The starting design was a nanobody that lay against several strands and neighbouring loops of a bacterial DUF6984 domain-containing protein, touching it with all three CDRs.

Target sequence: MLDKFPFQSAQKSRRLREVEKVLLVTMLSFVPNSMTETLDTLLVEDLNDGGMGSIQFLSSGEKQRFGKELVEALYIDEDGILVIITVYLDKQDKLYEIDFWKVDFSPLLRYPTPDQIHKK

Starting nanobody: QVQLQESGGGLVQPGGSLRLSCSASGSISSFKGVGWYRQALGKQRELVANIASVGGTAYIDSVKGRFTISRDNAKNMVYLQMNSLKPEDTAVYFCNAQPPHRDWYADDYDYWGQGTQVTVSS

Computed backbone of the complex, before any changes:
């Protein structure tokens, strides 16, 4: 749904929620990586993706540019619809985005827990 | 980069069947998904069916049980088998491919074909 209208624009930057930190740790555990970022200090914003749950990491200095996919995993939402979850890095190998891509593009019904996520 | 070409549309009686094909000029194997949208005259384009790179599918309720999406990765093809067609299915049908990620500096978009007309009329 499109409930990310202008009245939410004043709250763009925020820290990771606990469920998002758990998800990110789980995703990073699937592949070798050199991530040194402190999760508690990372700033993110919600992407206007129709409520699928994607977030973009924010840099305090330089504008980040998409670099590459780090890892992809699969999740089945409560309605039985497949969601592909992808961690992207920028060109400096820093966290760029966590993308939720649900096959019918409907809103995410439940945020995944580690046991519900399977490496592609 | 990727060009999509639909075929298989036409005029059919209610209850009939059509098979739409979508041929891609480049590899779509790394794309998140490929699918079919439709747009009836004077209406907004709507998703009909989508198939993820890993094989998961989704359909809108009005076509469940009647339409089947499939893909042939070796041929770079996507298909929509449409059975038990109804007048309400009359629309231009578009093939769509959803790339793995948008490059904000390059204005990446979903890829679309030009459309193929499906008309269901007695």
């Amino acid at each position: 749904m499109l409930d990310k209208f202008p009245f939410q624009s004043a709250q763009k930057s925020r820290r990771l929620r606990e469920v998002e930190k758990v998800l990110l740790v789980t995703m990073l555990s699937f592949v070798p990586n050199s991530m040194t970022e402190t999760l508690d200090t990372l700033l993110v914003e919600d992407l206007n993706d129709g409520g699928m749950g994607s977030i973009q990491f924010l840099s305090s200095g330089e504008k980040q540019r998409f670099g590459k996919e780090l890892v992809e995993a699969l999740y089945i939402d409560e309605d039985g619809i497949l969601v592909i979850i992808t961690v992207y890095l920028d060109k400096q190998d820093k966290l760029y985005e966590i993308d939720f891509w649900k096959v019918d593009f409907s809103p995410l019904l439940r945020y995944p827990t580690p046991d519900q996520i399977h490496k592609k | 980069q990727v060009q999509l070409q639909e075929s298989g549309g036409g005029l059919v009686q209610p209850g009939g069947s059509l098979r739409l094909s979508c041929s891609a000029s480049g590899s779509i194997s790394s794309f998140k998904g490929v699918g079919w949208y439709r747009q009836a005259l004077g209406k907004q384009r709507e998703l009909v069916a989508n198939i993820a790179s890993v094989g998961g599918t989704a359909y809108i309720d009005s076509v469940k049980g009647r339409f089947t999406i499939s893909r042939d990765n070796a041929k770079n093809m996507v298909y929509l088998q449409m059975n038990s067609l109804k007048p309400e299915d009359t629309a231009v049908y578009f093939c769509n491919a959803q790339p793995p990620h948008r490059d904000w500096y390059a204005d990446d978009y979903d890829y679309w074909g030009q459309g193929t007309q499906v008309t269901v009329s007695s």

All structures and effects described here were computed from models of the interface, not measured. Residues are numbered sequentially along each chain, not by an antibody scheme.

In CDR1, K32 formed a salt bridge with target D99 and rested on target I84 and W101. CDR2 covered target W101 and V103 to F105, while framework residue L47 met target D104 and F105. CDR3 reached across the target's aromatic residues F66, Y88, Y96, W101 and F105.

The first variant combined A58W, P100L and Y105P. In CDR2, A58 had packed against target V103 and D104. In CDR3, the P100 backbone had hydrogen-bonded to target Y88, and Y105 had touched target K63. The substitutions were predicted to weaken binding greatly. The nanobody could not be placed reliably, so no contacts showed which was responsible.

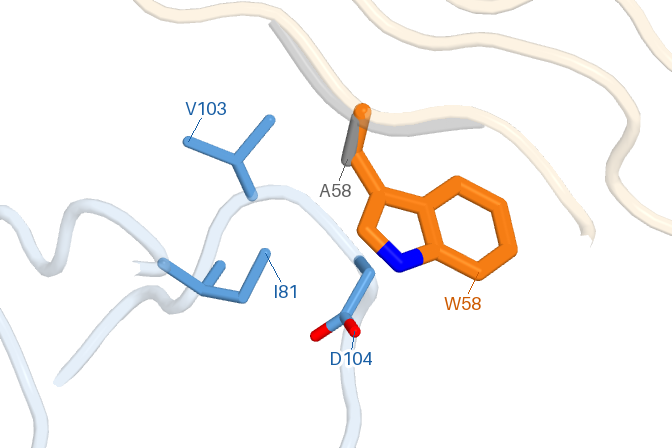
A58W overlaid on the earlier pose near target I81, V103 and D104, with the old side chain gray, the new one orange and target residues blue. The close-ups each come from a single predicted structure, whose polar contacts are dashed; the text goes by what most predictions agree on, which may be fewer bonds.

S53I, Q98F and P100I changed a serine that grazed target I84, a glutamine lying against target W101 and F105, and the proline bonded to target Y88. The modelled interface deteriorated sharply, leaving no dependable pose. Although any residue can offer a backbone carbonyl, proline's ring may have helped hold CDR3 in shape.

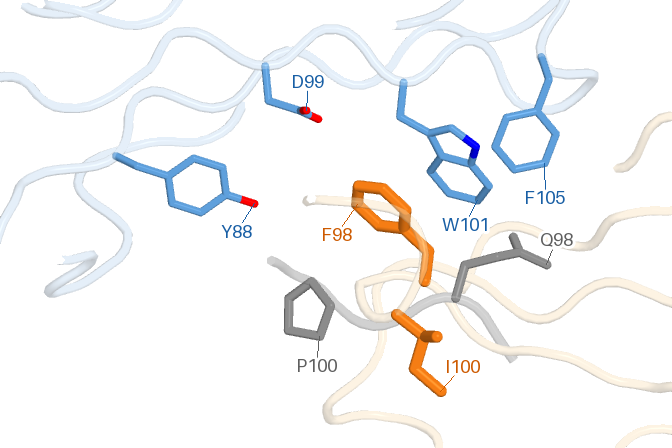
Q98F and P100I with target Y88, D99, W101 and F105.

Another variant carried K32H, H101N and Y105Q. Besides its salt bridge and packing, K32 had hydrogen-bonded to target Y88. H101 had sat among target F66, Y88 and Y96 and bonded to target E97, and Y105 had met target K63. This set was expected to hurt badly, and its placement was uncertain. Histidine, shorter than lysine and mostly neutral, was perhaps a poor partner for target D99.

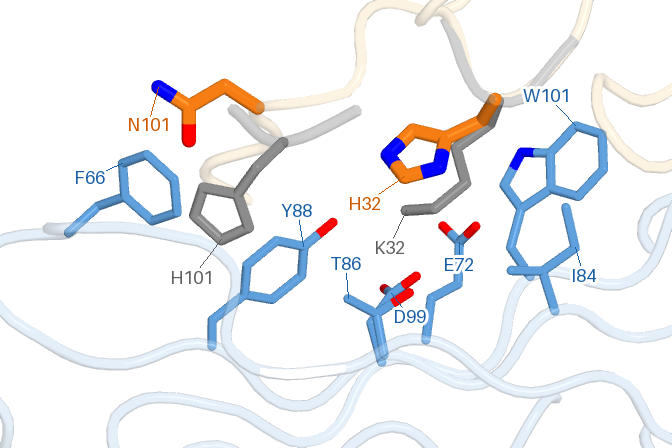
K32H and H101N overlaid on the earlier pose near target F66, Y88, D99 and W101.

G33S, A58G and P100L altered a CDR1 glycine that brushed target W101, the alanine on target V103 and D104, and the proline at target Y88. They were predicted to impair binding. In a shifted pose, S33 packed against target W101 and binder W104 gained target F66 and E97, but G58 hardly reached its neighbours and L100 held no steady contact. K32 also lost target I84 and Y88, and binder N50 lost target F105. The new packing apparently did not make up for these losses.

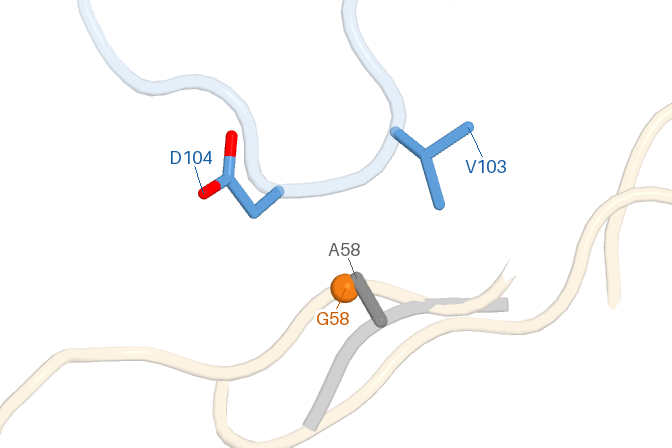
A58G with target V103 and D104.

S53D, G56A and H101R came next. In CDR2, S53 had only skimmed target I84, as G56 had target L82 and V103, while H101 had engaged target F66, Y88, Y96 and E97. The combination was predicted to strengthen binding greatly, and it replaced the starting nanobody as the best design so far. D53 formed a salt bridge with target K120, and the added methyl of A56 rested on target L82. R101 kept only target F66 and Y88. Elsewhere, K32 gained a hydrogen bond to target T86 and now paired with target E72, while binder L47 and N50 lost target F105. Turning two glancing contacts into a charge pair and a hydrophobic contact plausibly helped, though no substitution was tested alone.

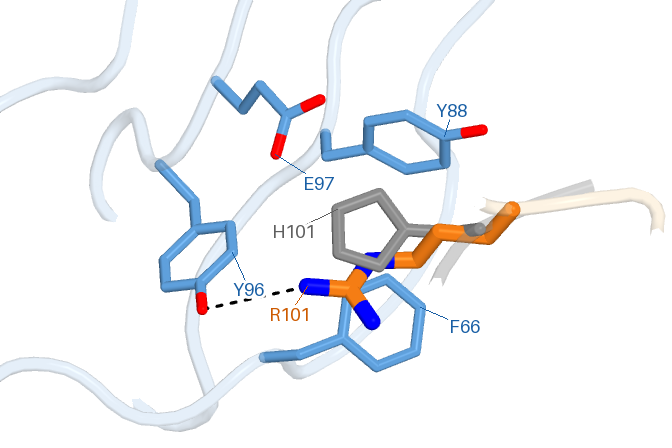
H101R with target F66, Y88, Y96 and E97.

On that new background, K32R, A52V and R101V replaced the lysine at target E72, I84, T86 and W101, a CDR2 alanine on target W101, and the arginine on target F66 and Y88. Predicted binding diminished steeply, and no reliable pose emerged. Branched valine may have been too bulky at position 52, or too short at 101 to cover the aromatic rings.

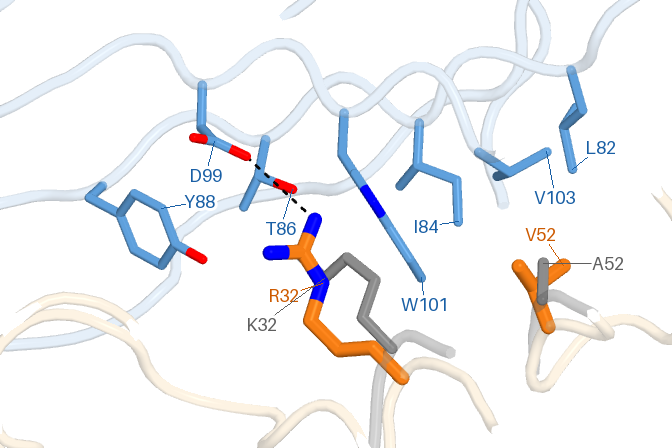
K32R and A52V with target I84, T86, D99, W101 and V103.

K32R was also combined with D53N and Y105R. K32 and D53 had paired with target E72 and K120 respectively, and Y105 had by then only grazed target Q56. The modelled interface deteriorated severely. The pose moved, with R32 pairing with target D99 and keeping target W101 but not E72, I84 or T86. N53 had no stable partner, while R105 bonded to target E45 and Q56. These new CDR3 contacts seemingly could not replace those lost in CDR1 and CDR2.

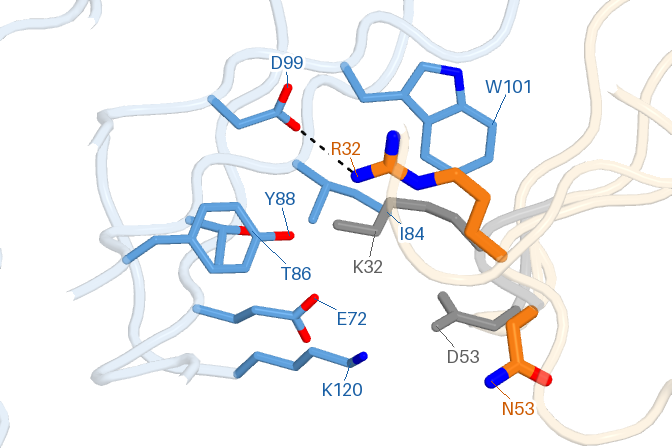
K32R and D53N with target E72, T86, D99, W101 and K120.

Q98K, W104D and D110N all lay in CDR3. Q98 had rested on target F105, and D110 had no steady partner. W104 had packed against target F5, L47, N48 and D49 and hydrogen-bonded to target E97. This variant was expected to hurt binding considerably. In a displaced pose, binder D104 bonded to target R65, F66 and Y96, K98 met target W101, and N110 met target F105. However, K32 lost target I84, N50 lost its bond to target V103, A52 left target W101, and D53 approached the like charge of target E72. The large indole may have helped keep the nanobody in register.

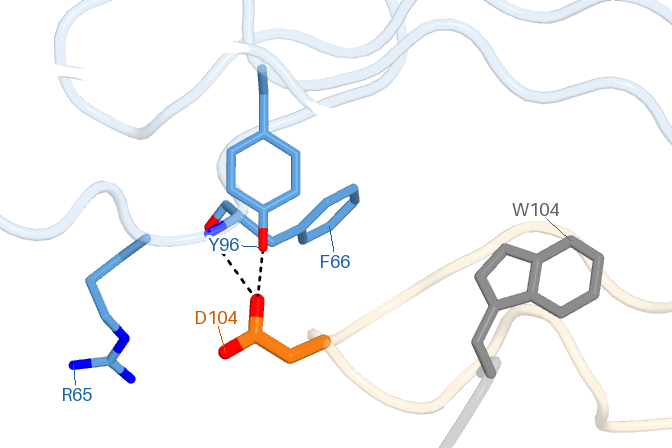
W104D with target R65, F66 and Y96, the old binder overlaid on the new pose.

F31L, V34M and Y105S changed two CDR1 residues without steady target contacts and the tyrosine that grazed target Q56. The variant was predicted to improve binding and became the best design so far, with all three substitutions carried forward. None of the new side chains touched the target consistently. Instead, binder R102 gained a salt bridge with target D99 and a hydrogen bond to the backbone of target F100, and N50 regained target F105. The benefit was probably indirect, perhaps through how the loops settled.

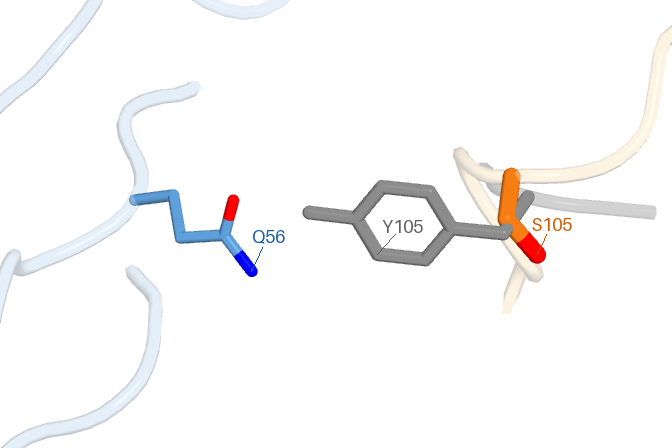
Y105S with target Q56.

The following variant introduced G33S, V54A and A56V, where the old residues had brushed target W101, leaned on target K120 and packed against target L82, respectively. A large loss of binding was predicted. With no trustworthy pose, crowding at positions 33 and 56 and reduced packing at 54 remained only possibilities.

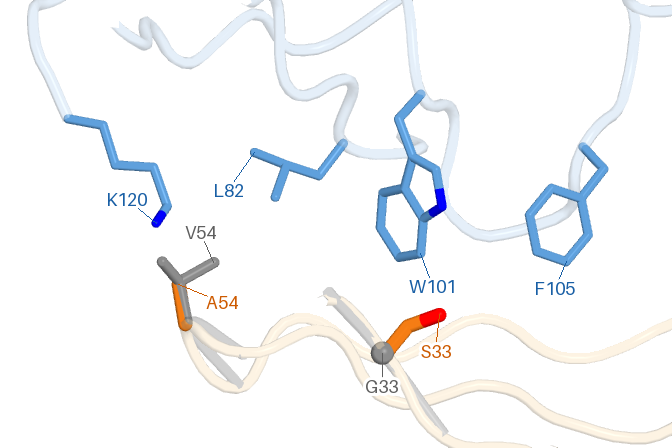
G33S and V54A overlaid on the earlier pose near target L82, W101, F105 and K120.

G33M, A58P and P100V revisited the glycine beside target W101, the alanine on target V103 and D104, and the proline bonded to target Y88. Together they were predicted to impair binding severely, and the pose was unresolved. Each removed a glycine or added or removed a proline, so backbone shape may have suffered.

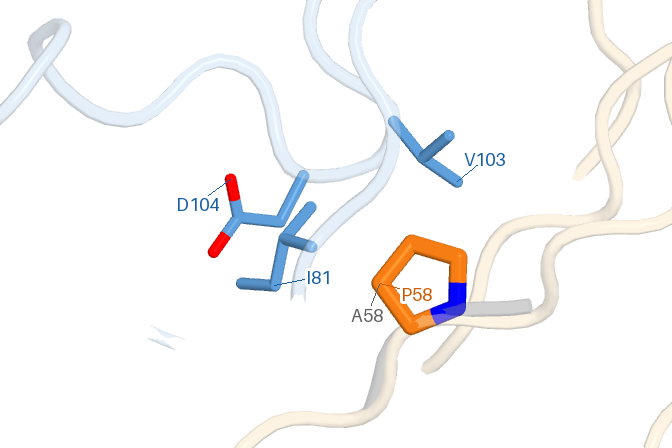
A58P overlaid on the earlier pose near target I81, V103 and D104.

A56L, A58R and R101V replaced the alanines covering target L82, V103 and D104 and the arginine on target F66 and Y88. The modelled interface became much worse, with no credible placement. Arginine might seem a natural partner for target D104, but this closely fitted part of CDR2 may have lacked room for long side chains.

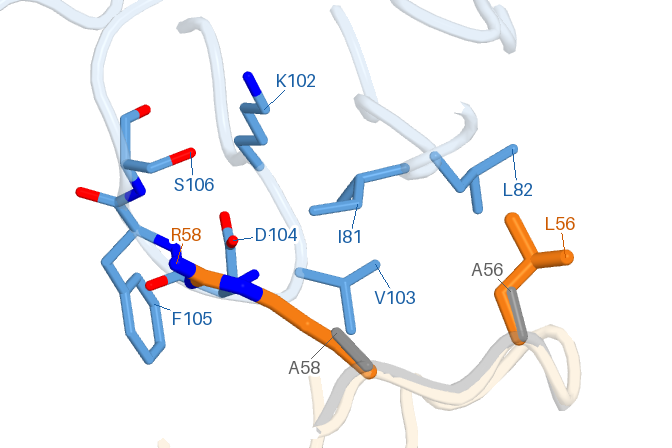
A58R and A56L overlaid on the earlier pose near target I81, L82, V103 and D104.

In the variant with K32L, A52R and D53Y, the old lysine had bonded to target E72 and T86, the alanine had lain on target W101, and the aspartate had paired with target K120. Binding was expected to be far weaker. No pose could be trusted, but neither leucine nor tyrosine could have preserved those salt bridges, a likely cost.

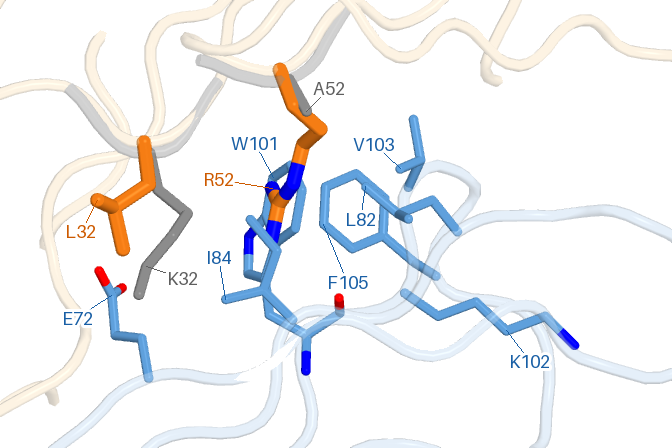
K32L and A52R overlaid on the earlier pose near target E72, I84, W101 and V103.

K32Y, T57S and R102K changed that same lysine, a CDR2 threonine skimming target V103, and the arginine bonded to target D99 and F100. They were predicted to diminish binding greatly, and the nanobody's position was uncertain. Tyrosine removed the charge at 32, while lysine at 102 kept the charge but may have been unable to bridge two partners as arginine's broad guanidinium group had.

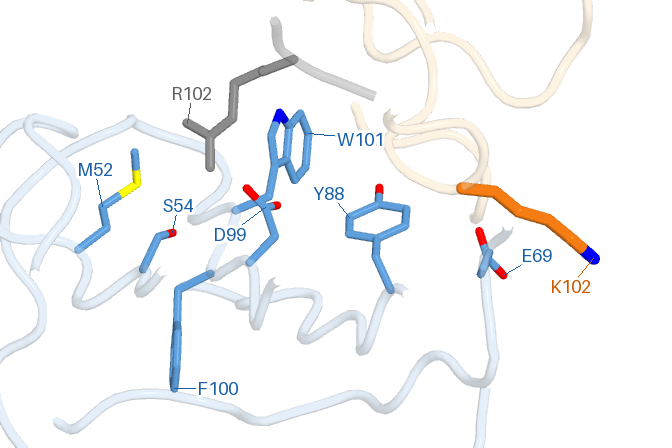
R102K overlaid on the earlier pose near target D99, F100 and W101.

A58K, Q98W and W104H affected the alanine on target V103 and D104, the glutamine on target F105, and the tryptophan touching target L47, N48, D49 and E97. The modelled interface deteriorated markedly and gave no reliable contacts. Extra bulk at 58 and 98, or a smaller ring at 104, could have spoiled the fit.

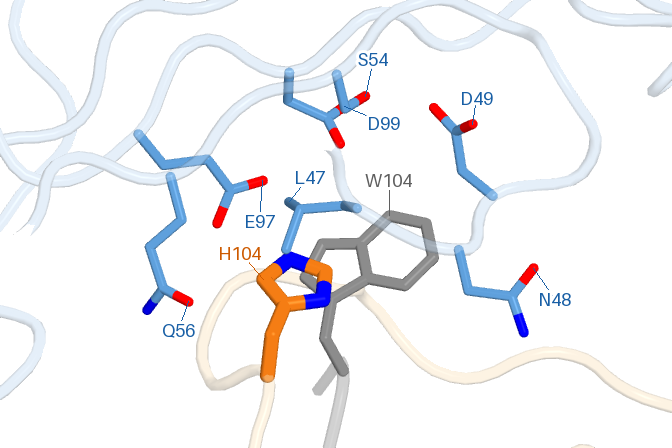
W104H with target L47, N48, D49 and E97.

N50H, D53E and P100A were made together. N50 had hydrogen-bonded to the backbone of target V103 and packed against target V103 and F105, D53 had paired with target K120, and P100 had bonded to target Y88. The variant was expected to hurt binding greatly and had no dependable pose. Glutamate preserved the charge at 53, so the other two substitutions may have mattered more, though the effects could not be separated.

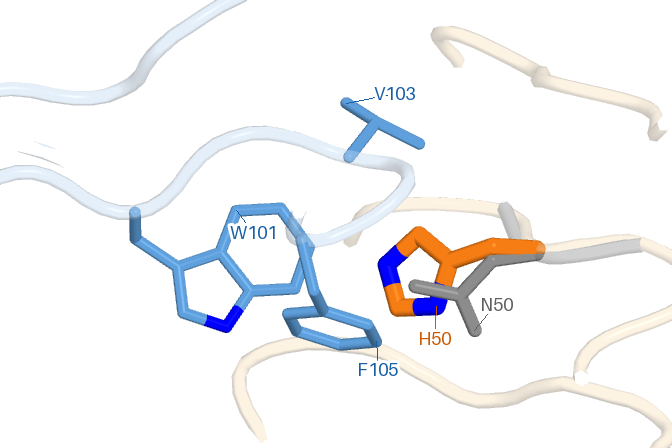
N50H overlaid on the earlier pose near target W101, V103 and F105.

The best design overall carried F31L, V34M, S53D, G56A, H101R and Y105S. Its interface was modelled with confidence, and it was predicted to bind far better than the starting nanobody.

Final sequence: QVQLQESGGGLVQPGGSLRLSCSASGSISSLKGMGWYRQALGKQRELVANIADVGATAYIDSVKGRFTISRDNAKNMVYLQMNSLKPEDTAVYFCNAQPPRRDWSADDYDYWGQGTQVTVSS

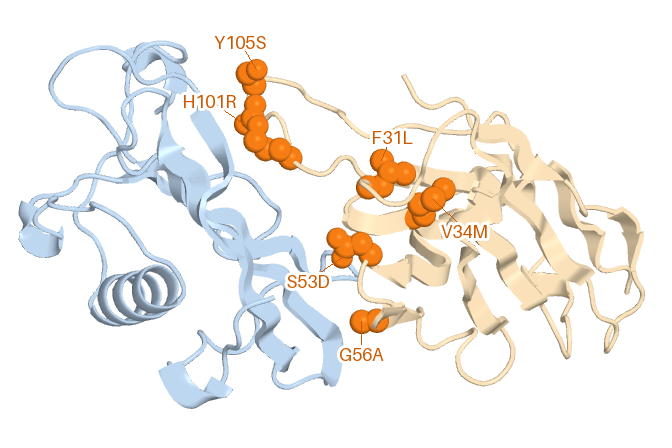
The final complex, with the target pale blue, the binder pale orange and side chains that differ from the start as orange spheres.

The predictions favored a binder that covered the target's exposed hydrophobic residues and matched the charges around them. Lysine at 32 did both, laying its chain on target I84 and W101 and bonding to target E72 and T86. CDR2 was best served by asparagine at 50 for the backbone of target V103, aspartate at 53 and valine at 54 for target K120, and small alanines at 52, 56 and 58 against target W101, L82 and V103. In CDR3, the favored residues were glutamine at 98 on target F105, proline at 100 and arginine at 101 by target Y88, arginine at 102 for target D99, and tryptophan at 104 against the target's L47 to D49 loop. Position 105 needed no large side chain.

The predictions disfavored variants that replaced binder K32, A58, Q98, P100 or W104, enlarged G33, A52 or A56, or removed the charge of D53. New salt bridges did not rescue a shifted pose. Because substitutions were always made in groups, these preferences for individual positions remained inferences.